User: Here is the target, a DNA binding HTH domain-containing protein from Acinetobacter: MNTKVNLPIYTEQQVKAIVRSIIESKDSNIYNEVVQVFEKPLIEELLIQERGNQTRVALRLGLNRGTLRKKLYTHGILNEGNV

And here is the starting antibody Fv: VH: EVQLVESGGGLVQPGGSLRLSCAASGFTLSDYFMNWVRQAPGKGLEWVGEIGDKVDNNHTHYAESVKGRFTISRDDSKNSLYLQMNSLKTEDTAVYYCAVLSPIKKGDGTHAYSLDPWGQGTTVTVSS VL: DIVMTQTPLSLSVTPGQPASISCKSSQSLIDVDGDDGLNWVLQKPGQSPQRLIYEASNRFSGVPDRFSGSGSGTDFTLKISRVEAEDVGVYYCMQRLDRPTFGQGTKLEIK

A model of the two together, with the target as the first chain:
């Protein structure tokens, strides 16, 4: 049996609907907005899987830890605090 | 006001042990990666190690020169950072600073990083 | 580890004259967002280190505009357009892509 893994049709439709919603709500900076919408849940899921280990999450994303930490603040996963 | 105060430095013989403390006020220490940085007399800054924030589950990392001999820990109830130094060598003679790896919010809503603030430092002298 | 190399290690400058400090990294400091993970730090005599520049070229609040940073990737420069007496100290470049590493430092003195 020869199987080929494809992206599910309803998953593609769901992604397109999200993208269309962003395009309709924004006149500019659309590229960055789309990236941010998917980047946040990607990072959150990896943090759960790696039990908060930021070194491991950075390795799996192919990012330096400093870059990951920047994104954690930008997405509100870490709070800036008083410092 | 945000402040870091190191203490526990002193004179110790080679092979001895010493425990440094860094007391934080004005912020919650466990919200940040905390760092120890040292400076030997007349020399530059050398990173010693780190302890991760609460989200990182307090993972620690160390410079190769101190790995296996130094241990970083944190006590959230005292809002304090510690450096346990064992098997001390004359090369460990330095001023030891604690420093916060803190975010910088940029005008575009993204972030950068720096080591800031720093404590005043505490002096460790390892001599026979 | 990422090695940071500063030149010169020492400068003696007449007040009012410019100064320039070079920092080179063993690998590119540009992250996936296009930002350089390079900071400049000043340690004045008898003091703890203090922040100057982040992301190669951005001054921290309170840093005089006579300080400017430039460069990208592996080659970075800190310039002081007119050196003042209060600028004496040791200047370090530092990378923050991962565990911090520092240059050897550049001692600035007034003639």
């Amino acid at each position: 049996m020869n199987t080929k893994v494809n992206l599910p049709i309803y998953t593609e439709q769901q992604v397109k609907a999200i993208v269309r919603s962003i395009i309709e709500s924004k006149d500019s900076n659309i590229y960055n907005e789309v990236v941010q919408v998917f980047e946040k849940p990607l990072i959150e899921e990896l943090l759960i899987q790696e039990r908060g280990n930021q070194t491991r999450v950075a390795l799996r994303l192919g990012l330096n830890r400093g870059t990951l930490r920047k994104k954690l603040y930008t997405h509100g996963i870490l709070n800036e605090g008083n410092v | 006001e945000v402040q870091l105060v190191e203490s526990g430095g002193g004179l110790v013989q080679p092979g001895g042990s010493l425990r440094l403390s860094c007391a934080a006020s004005g912020f919650t220490l466990s919200d940040y990666f905390m760092n120890w940085v040292r400076q030997a007399p007349g020399k530059g800054l050398e990173w010693v190690g780190e302890i991760g924030d609460k989200v990182d589950n307090n993972h620690t990392h160390y410079a190769e020169s101190v790995k296996g001999r130094f241990t970083i820990s944190r006590d959230d109830s005292k809002n304090s950072l510690y450096l346990q130094m064992n098997s001390l060598k004359t090369e460990d003679t330095a001023v030891y600073y604690c420093a916060v790896l803190s975010p910088i919010k940029k005008g575009d809503g993204t972030h950068a990083y720096s080591l800031d603030p720093w404590g005043q430092g505490t002096t460790v002298t390892v001599s026979s | 580890d990422i090695v940071m190399t500063q030149t010169p290690l020492s400068l003696s400058v007449t007040p009012g004259q410019p100064a320039s400090i070079s920092c080179k990294s063993s690998q590119s400091l540009i992250d996936v967002d296009g930002d350089d993970g390079l900071n400049w730090v000043l340690q004045k005599p008898g003091q703890s280190p203090q922040r100057l520049i982040y992301e190669a070229s951005n001054r921290f609040s309170g840093v005089p505009d006579r300080f400017s940073g430039s460069g990208s990737g592996t080659d970075f420069t800190l310039k002081i357009s007119r050196v003042e007496a209060e600028d004496v100290g040791v200047y370090y470049c530092m990378q923050r892509l991962d565990r911090p590493t520092f240059g050897q430092g550049t001692k600035l003195e007034i003639k």

What does the site look like?

Expert: It centres on a positively charged helix. Target Arg65 pairs with heavy-chain Glu50, and target Lys70 with light-chain Asp31, Asp33, Asp35 and Glu55. CDR-H3 lies against target Arg69, Tyr73 and Glu80, CDR-H2 meets target Gln54 and Leu78, and CDR-H1 holds the target's tail at Asn82 and Val83. Numbering is sequential along each chain. All structures and binding effects here come from computation rather than measurement.

User: True or false: heavy-chain D56H with P103I makes a weaker binder.

Expert: True, predicted binding is far weaker. In the starting baseline, heavy-chain Asp56 hydrogen-bonds to the backbone of target Gln54, and heavy-chain Pro103 rests on target Tyr73 and Glu80. The variant has no reliable pose, and neither substitution can be singled out.

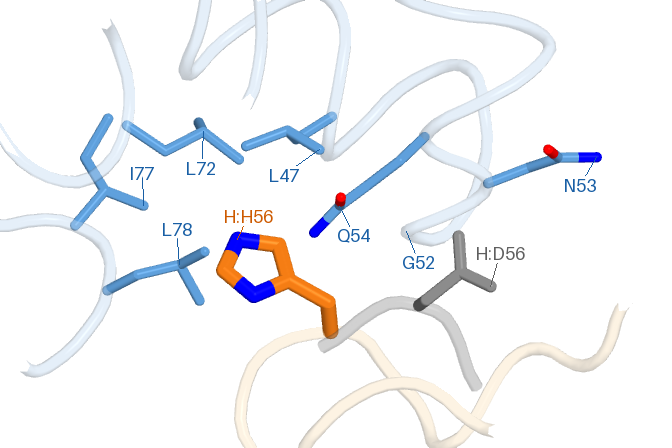
Heavy-chain D56H near target Asn53, Gln54 and Leu78, with the old side chain gray, the new one orange and target residues blue. Only one of the repeated predictions is pictured each time, with dashes for its possible hydrogen bonds; only those that persist from model to model count as bonds in the text.

User: Would heavy-chain D53S with Y113F strengthen the grip?

Expert: No, the modelled grip weakens. Heavy-chain Asp53 hydrogen-bonds to target Gln54, while heavy-chain Tyr113 lies against target Gly66, Arg69, Lys70 and Tyr73. The pair removes a charge and a ring hydroxyl, but the new pose is too uncertain to show which matters.

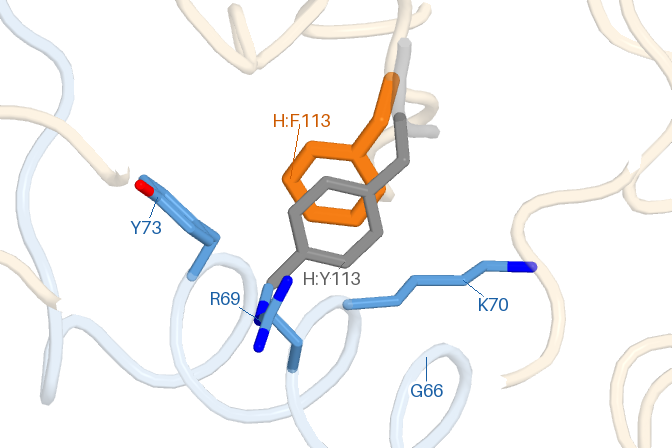
Heavy-chain Y113F beside target Gly66, Arg69, Lys70 and Tyr73.

User: Does heavy-chain Y113N with light-chain D31H weaken or strengthen binding?

Expert: It is predicted to weaken it greatly. Asparagine offers less packing surface than tyrosine, and histidine lacks the charge that pairs light-chain Asp31 with target Lys70. Either loss could contribute, though no dependable pose shows the new contacts.

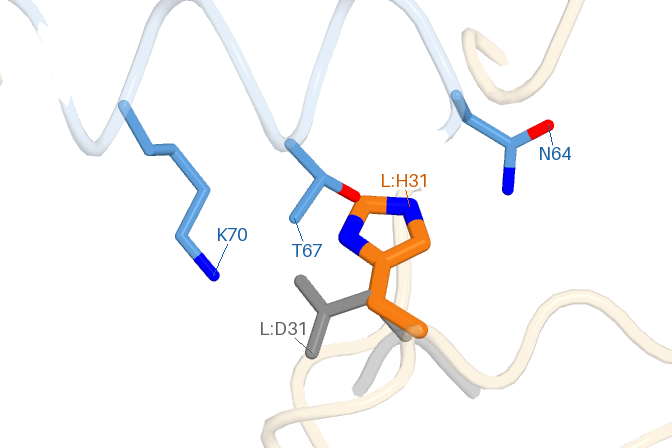
Light-chain D31H, laid onto the baseline pose, near target Asn64, Thr67 and Lys70.

User: True or false: heavy-chain V55M weakens binding.

Expert: False, computed binding is stronger, and this becomes the baseline. Valine touches only target Leu78, whereas methionine also reaches target Leu47 and Ile77. A larger hydrophobic side chain probably suits this nonpolar patch.

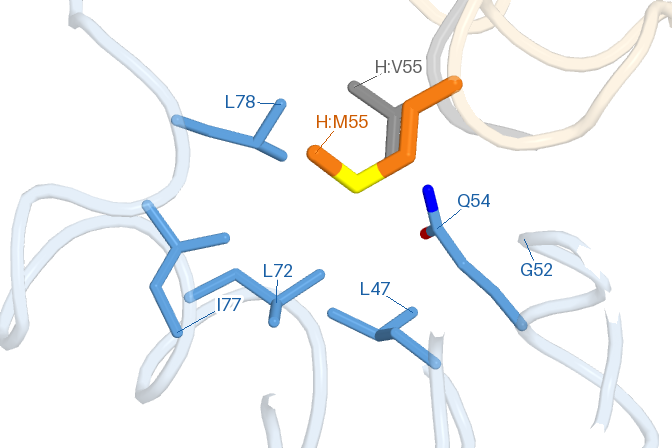
Heavy-chain V55M among target Leu47, Ile77 and Leu78.

User: Would heavy-chain E50S with light-chain D31S tighten the hold?

Expert: No, the expected hold is much weaker. Heavy-chain Glu50 forms a salt bridge with target Arg65, and light-chain Asp31 with target Lys70. Neutral serines can make neither, a plausible cause, although the variant cannot be placed with confidence.

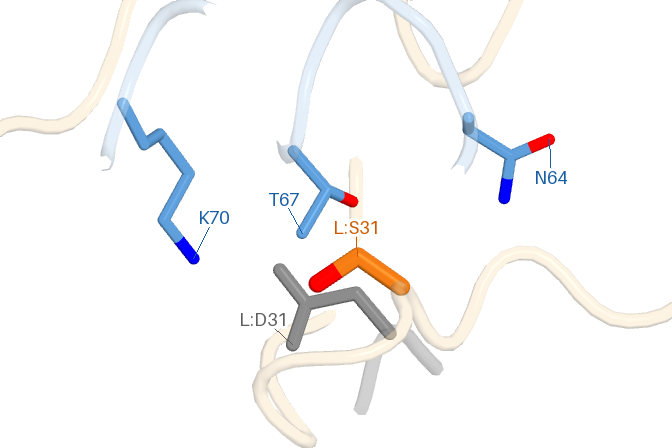
Light-chain D31S, laid onto the baseline pose, near target Asn64, Thr67 and Lys70.

User: Do heavy-chain L101E and H111Y together weaken or strengthen binding?

Expert: They strengthen predicted binding, and both join the baseline. Heavy-chain Leu101 only grazes target Arg69, while glutamate forms a salt bridge with it. Heavy-chain Tyr111 keeps histidine's packing against target Tyr73 and Glu80, and trades some hydrogen bonding to target Thr74 for packing. Either substitution may supply the gain, which comes despite lost salt bridges from light-chain Asp33 to target Lys70 and light-chain Asp98 to target Arg65.

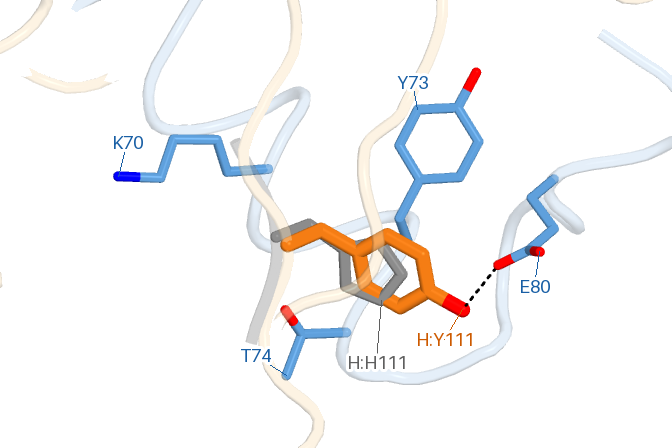
Heavy-chain H111Y beside target Tyr73, Thr74 and Glu80.

User: True or false: heavy-chain D56K with Y111K gives a weaker binder.

Expert: True, far weaker in the prediction. Heavy-chain Lys56 touches target Leu78 but loses aspartate's hydrogen bond to target Gln54. Heavy-chain Lys111 gains a salt bridge to target Glu80, yet adding positive charge near such a basic site may cost more, as may losing the ring.

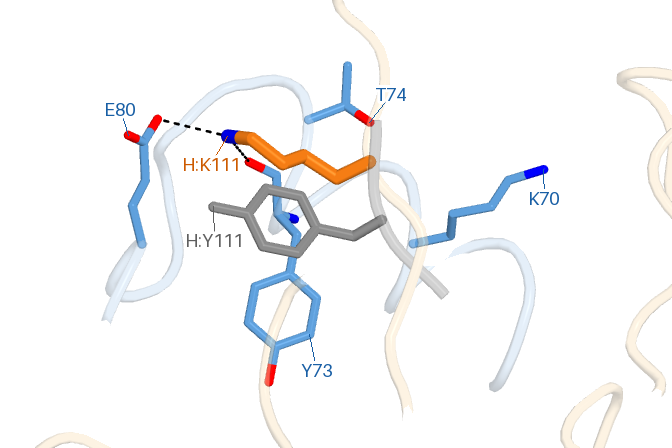
Heavy-chain Y111K beside target Lys70, Tyr73, Thr74 and Glu80.

User: Would heavy-chain Y32K with E50H improve the grip?

Expert: No, the computed grip weakens. Heavy-chain Tyr32 hydrogen-bonds to the backbone of target Glu80 and Asn82, whereas lysine hardly reaches that tail. Heavy-chain His50 touches target Arg65 without glutamate's salt bridge, and heavy-chain Glu101 loses its bridge to target Arg69. This round cannot separate those effects.

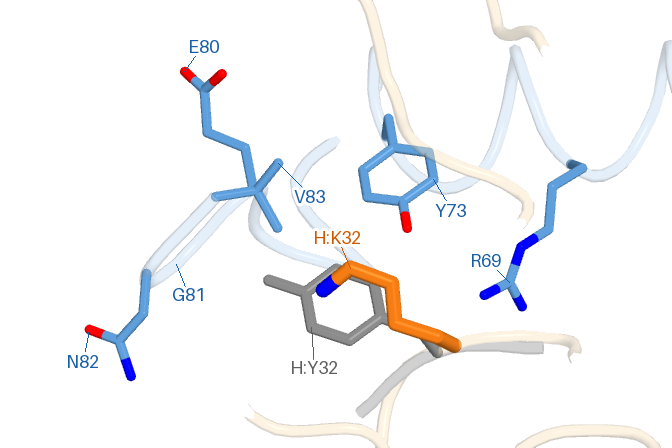
Heavy-chain Y32K near target Arg69, Glu80, Asn82 and Val83.

User: Does heavy-chain Y111Q weaken or strengthen binding?

Expert: It sharply weakens modelled binding. Tyrosine covers target Tyr73, Thr74 and Glu80, while glutamine only brushes target Lys70 and Tyr73. Heavy-chain Tyr32 and His59 also lose hydrogen bonds, suggesting that the disturbance spreads across the interface.

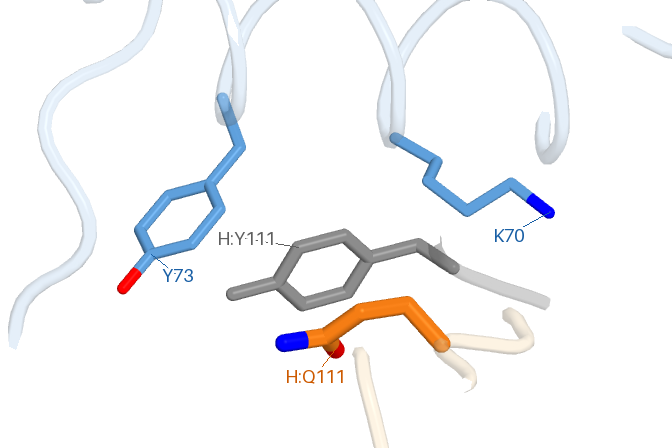
Heavy-chain Y111Q near target Lys70 and Tyr73, with the old binder laid onto the new pose.

User: True or false: heavy-chain H59N makes binding weaker.

Expert: False; predicted binding barely shifts, and the baseline keeps histidine. Asparagine gives up the hydrogen bond and most of the packing with target Asn53, so that contact seems dispensable. A new bond from heavy-chain Tyr32 to the backbone of target Val83 may compensate.

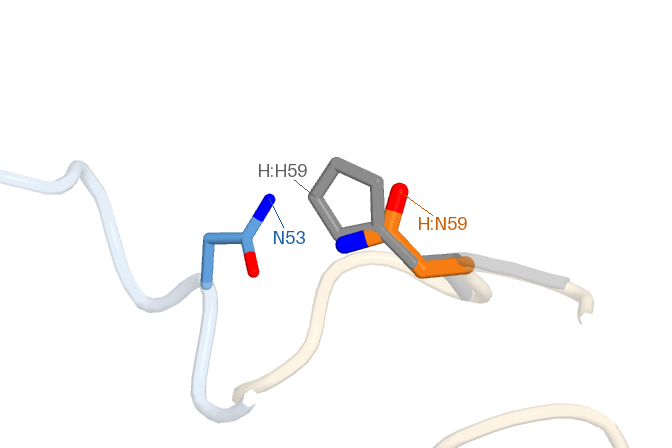
Heavy-chain H59N beside target Asn53.

User: Would heavy-chain F33E strengthen the hold?

Expert: No, it is expected to weaken it. Phenylalanine lies against target Gln54, Arg65 and Arg69. Glutamate bridges to both arginines, but heavy-chain Asp53 loses its bond to target Gln54, and heavy-chain Met55 leaves target Leu47. Burying a charge means stripping away water, so the new bridges may not repay the lost ring.

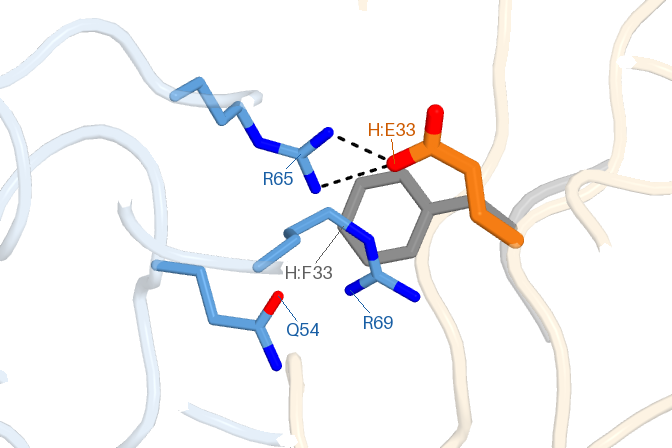
Heavy-chain F33E among target Gln54, Arg65 and Arg69.

User: Does heavy-chain M55L weaken or strengthen binding?

Expert: Neither; computed binding is steady, and methionine stays. Leucine keeps target Leu78 but misses Leu47 and Ile77, just as valine does. The contacts therefore don't explain methionine's advantage over valine, and hydrophobic bulk may matter more.

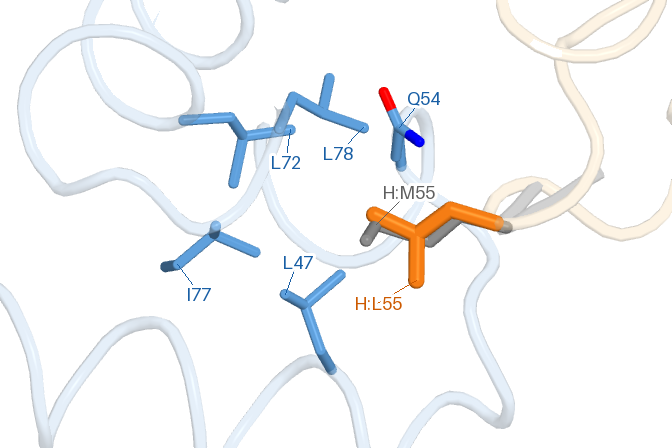
Heavy-chain M55L near target Leu47, Ile77 and Leu78.

User: True or false: light-chain L97N weakens the binder.

Expert: False; modelled binding hardly moves, so the baseline stands. Both residues rest on target Asn64 and make a backbone-to-backbone hydrogen bond with target Gly66, which probably depends little on the side chain.

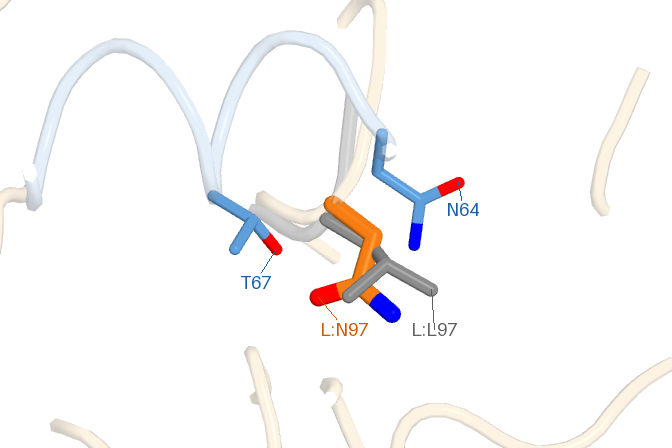
Light-chain L97N beside target Asn64 and Thr67.

User: Would heavy-chain Y111G make the grip stronger?

Expert: No, the predicted grip weakens. Glycine has no side chain to replace tyrosine's contacts with target Tyr73, Thr74 and Glu80, again suggesting that the ring matters. It costs less than glutamine, perhaps because hydrogen bonds elsewhere survive.

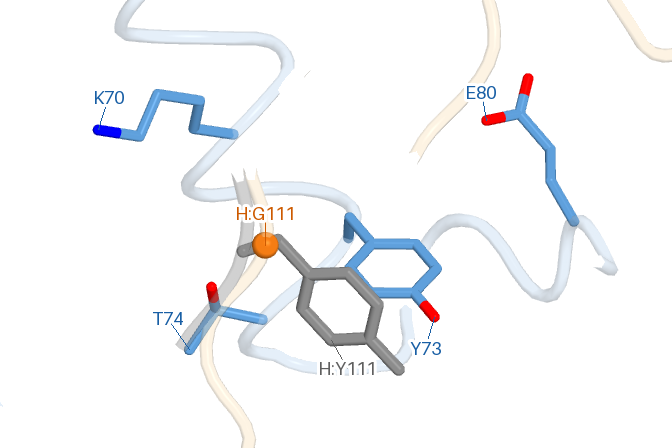
Heavy-chain Y111G near target Tyr73, Thr74 and Glu80.

User: Does heavy-chain P117F weaken or strengthen binding?

Expert: Neither; expected binding is about level, and proline stays. Phenylalanine packs against target Val83, which proline scarcely reaches. Losses elsewhere may cancel that gain, including the bridge from heavy-chain Glu101 to target Arg69 and the bond from heavy-chain Tyr32 to target Asn82.

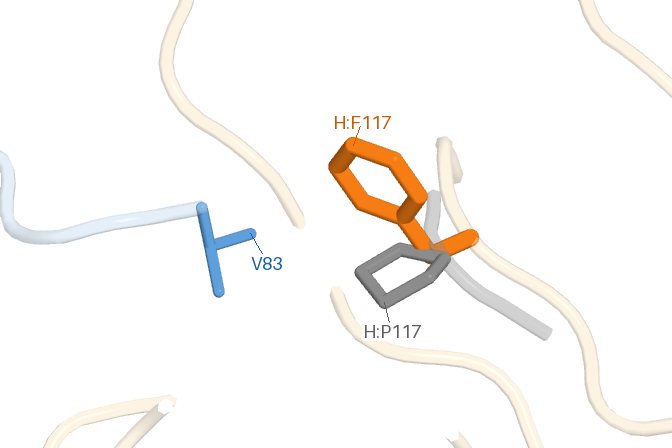
Heavy-chain P117F beside target Val83.

User: True or false: heavy-chain Y113L makes a weaker binder.

Expert: False, it is predicted to bind more strongly and becomes the baseline. Going into this round, tyrosine packs only against target Gly66 and Lys70; leucine also engages target Arg69 and Tyr73. A compact hydrophobic side chain may fit this helix face better than a long ring.

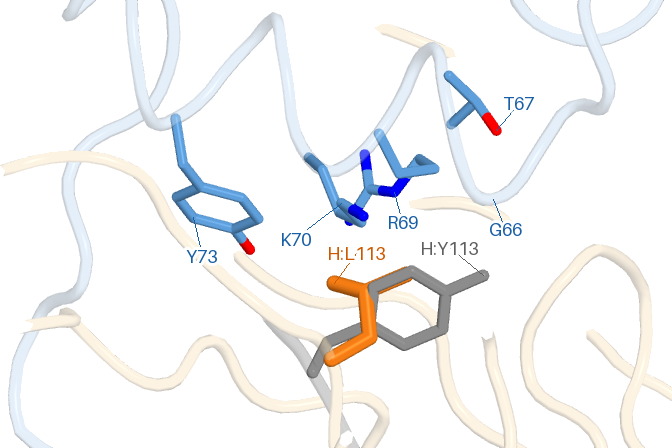
Heavy-chain Y113L beside target Gly66, Arg69, Lys70 and Tyr73.

User: Would heavy-chain T110G strengthen binding?

Expert: No, computed binding stays roughly where it is, and threonine remains. Glycine loses most of the contact with target Thr74, and heavy-chain Tyr111 loses its backbone hydrogen bond there. Both appear to contribute little.

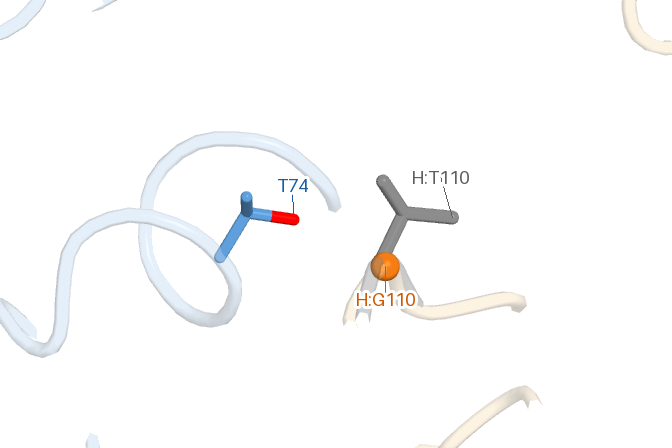
Heavy-chain T110G beside target Thr74.

User: Which design comes out best overall?

Expert: The one with heavy-chain V55M, L101E, H111Y and Y113L, predicted to bind far better than the start, with a confidently modelled interface: VH: EVQLVESGGGLVQPGGSLRLSCAASGFTLSDYFMNWVRQAPGKGLEWVGEIGDKMDNNHTHYAESVKGRFTISRDDSKNSLYLQMNSLKTEDTAVYYCAVESPIKKGDGTYALSLDPWGQGTTVTVSS VL: DIVMTQTPLSLSVTPGQPASISCKSSQSLIDVDGDDGLNWVLQKPGQSPQRLIYEASNRFSGVPDRFSGSGSGTDFTLKISRVEAEDVGVYYCMQRLDRPTFGQGTKLEIK

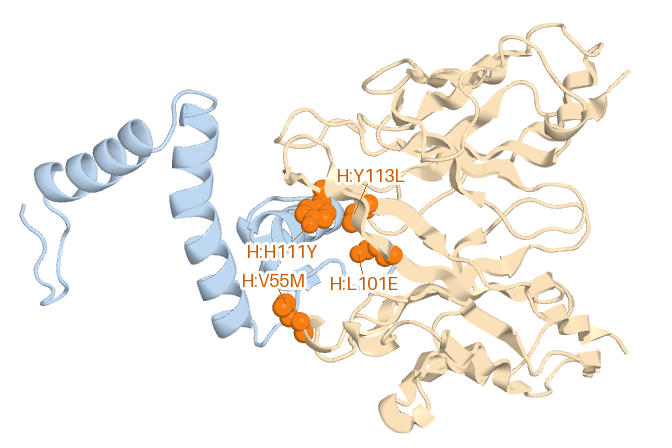
The whole final complex, with the target pale blue, the binder pale orange and heavy-chain V55M, L101E, H111Y and Y113L as orange spheres.

User: What does this target want from a binder?

Expert: The predictions favor close packing surrounded by acidic side chains. On the heavy chain, single substitutions support Phe33, methionine or leucine at 55, Tyr111 and Leu113. Evidence from paired substitutions is less direct, but favors heavy-chain Glu50 and Glu101 facing target Arg65 and Arg69, light-chain Asp31 facing target Lys70, heavy-chain Asp53 and Asp56 at target Gln54, and heavy-chain Tyr32 on the target's tail.

They argue against removing those acids, adding lysines near this basic site, or giving up the rings at heavy-chain 33 and 111, even for a salt bridge. Heavy-chain 59, 110 and 117 and light-chain 97 tolerate the substitutions tried, with no clear predicted gain.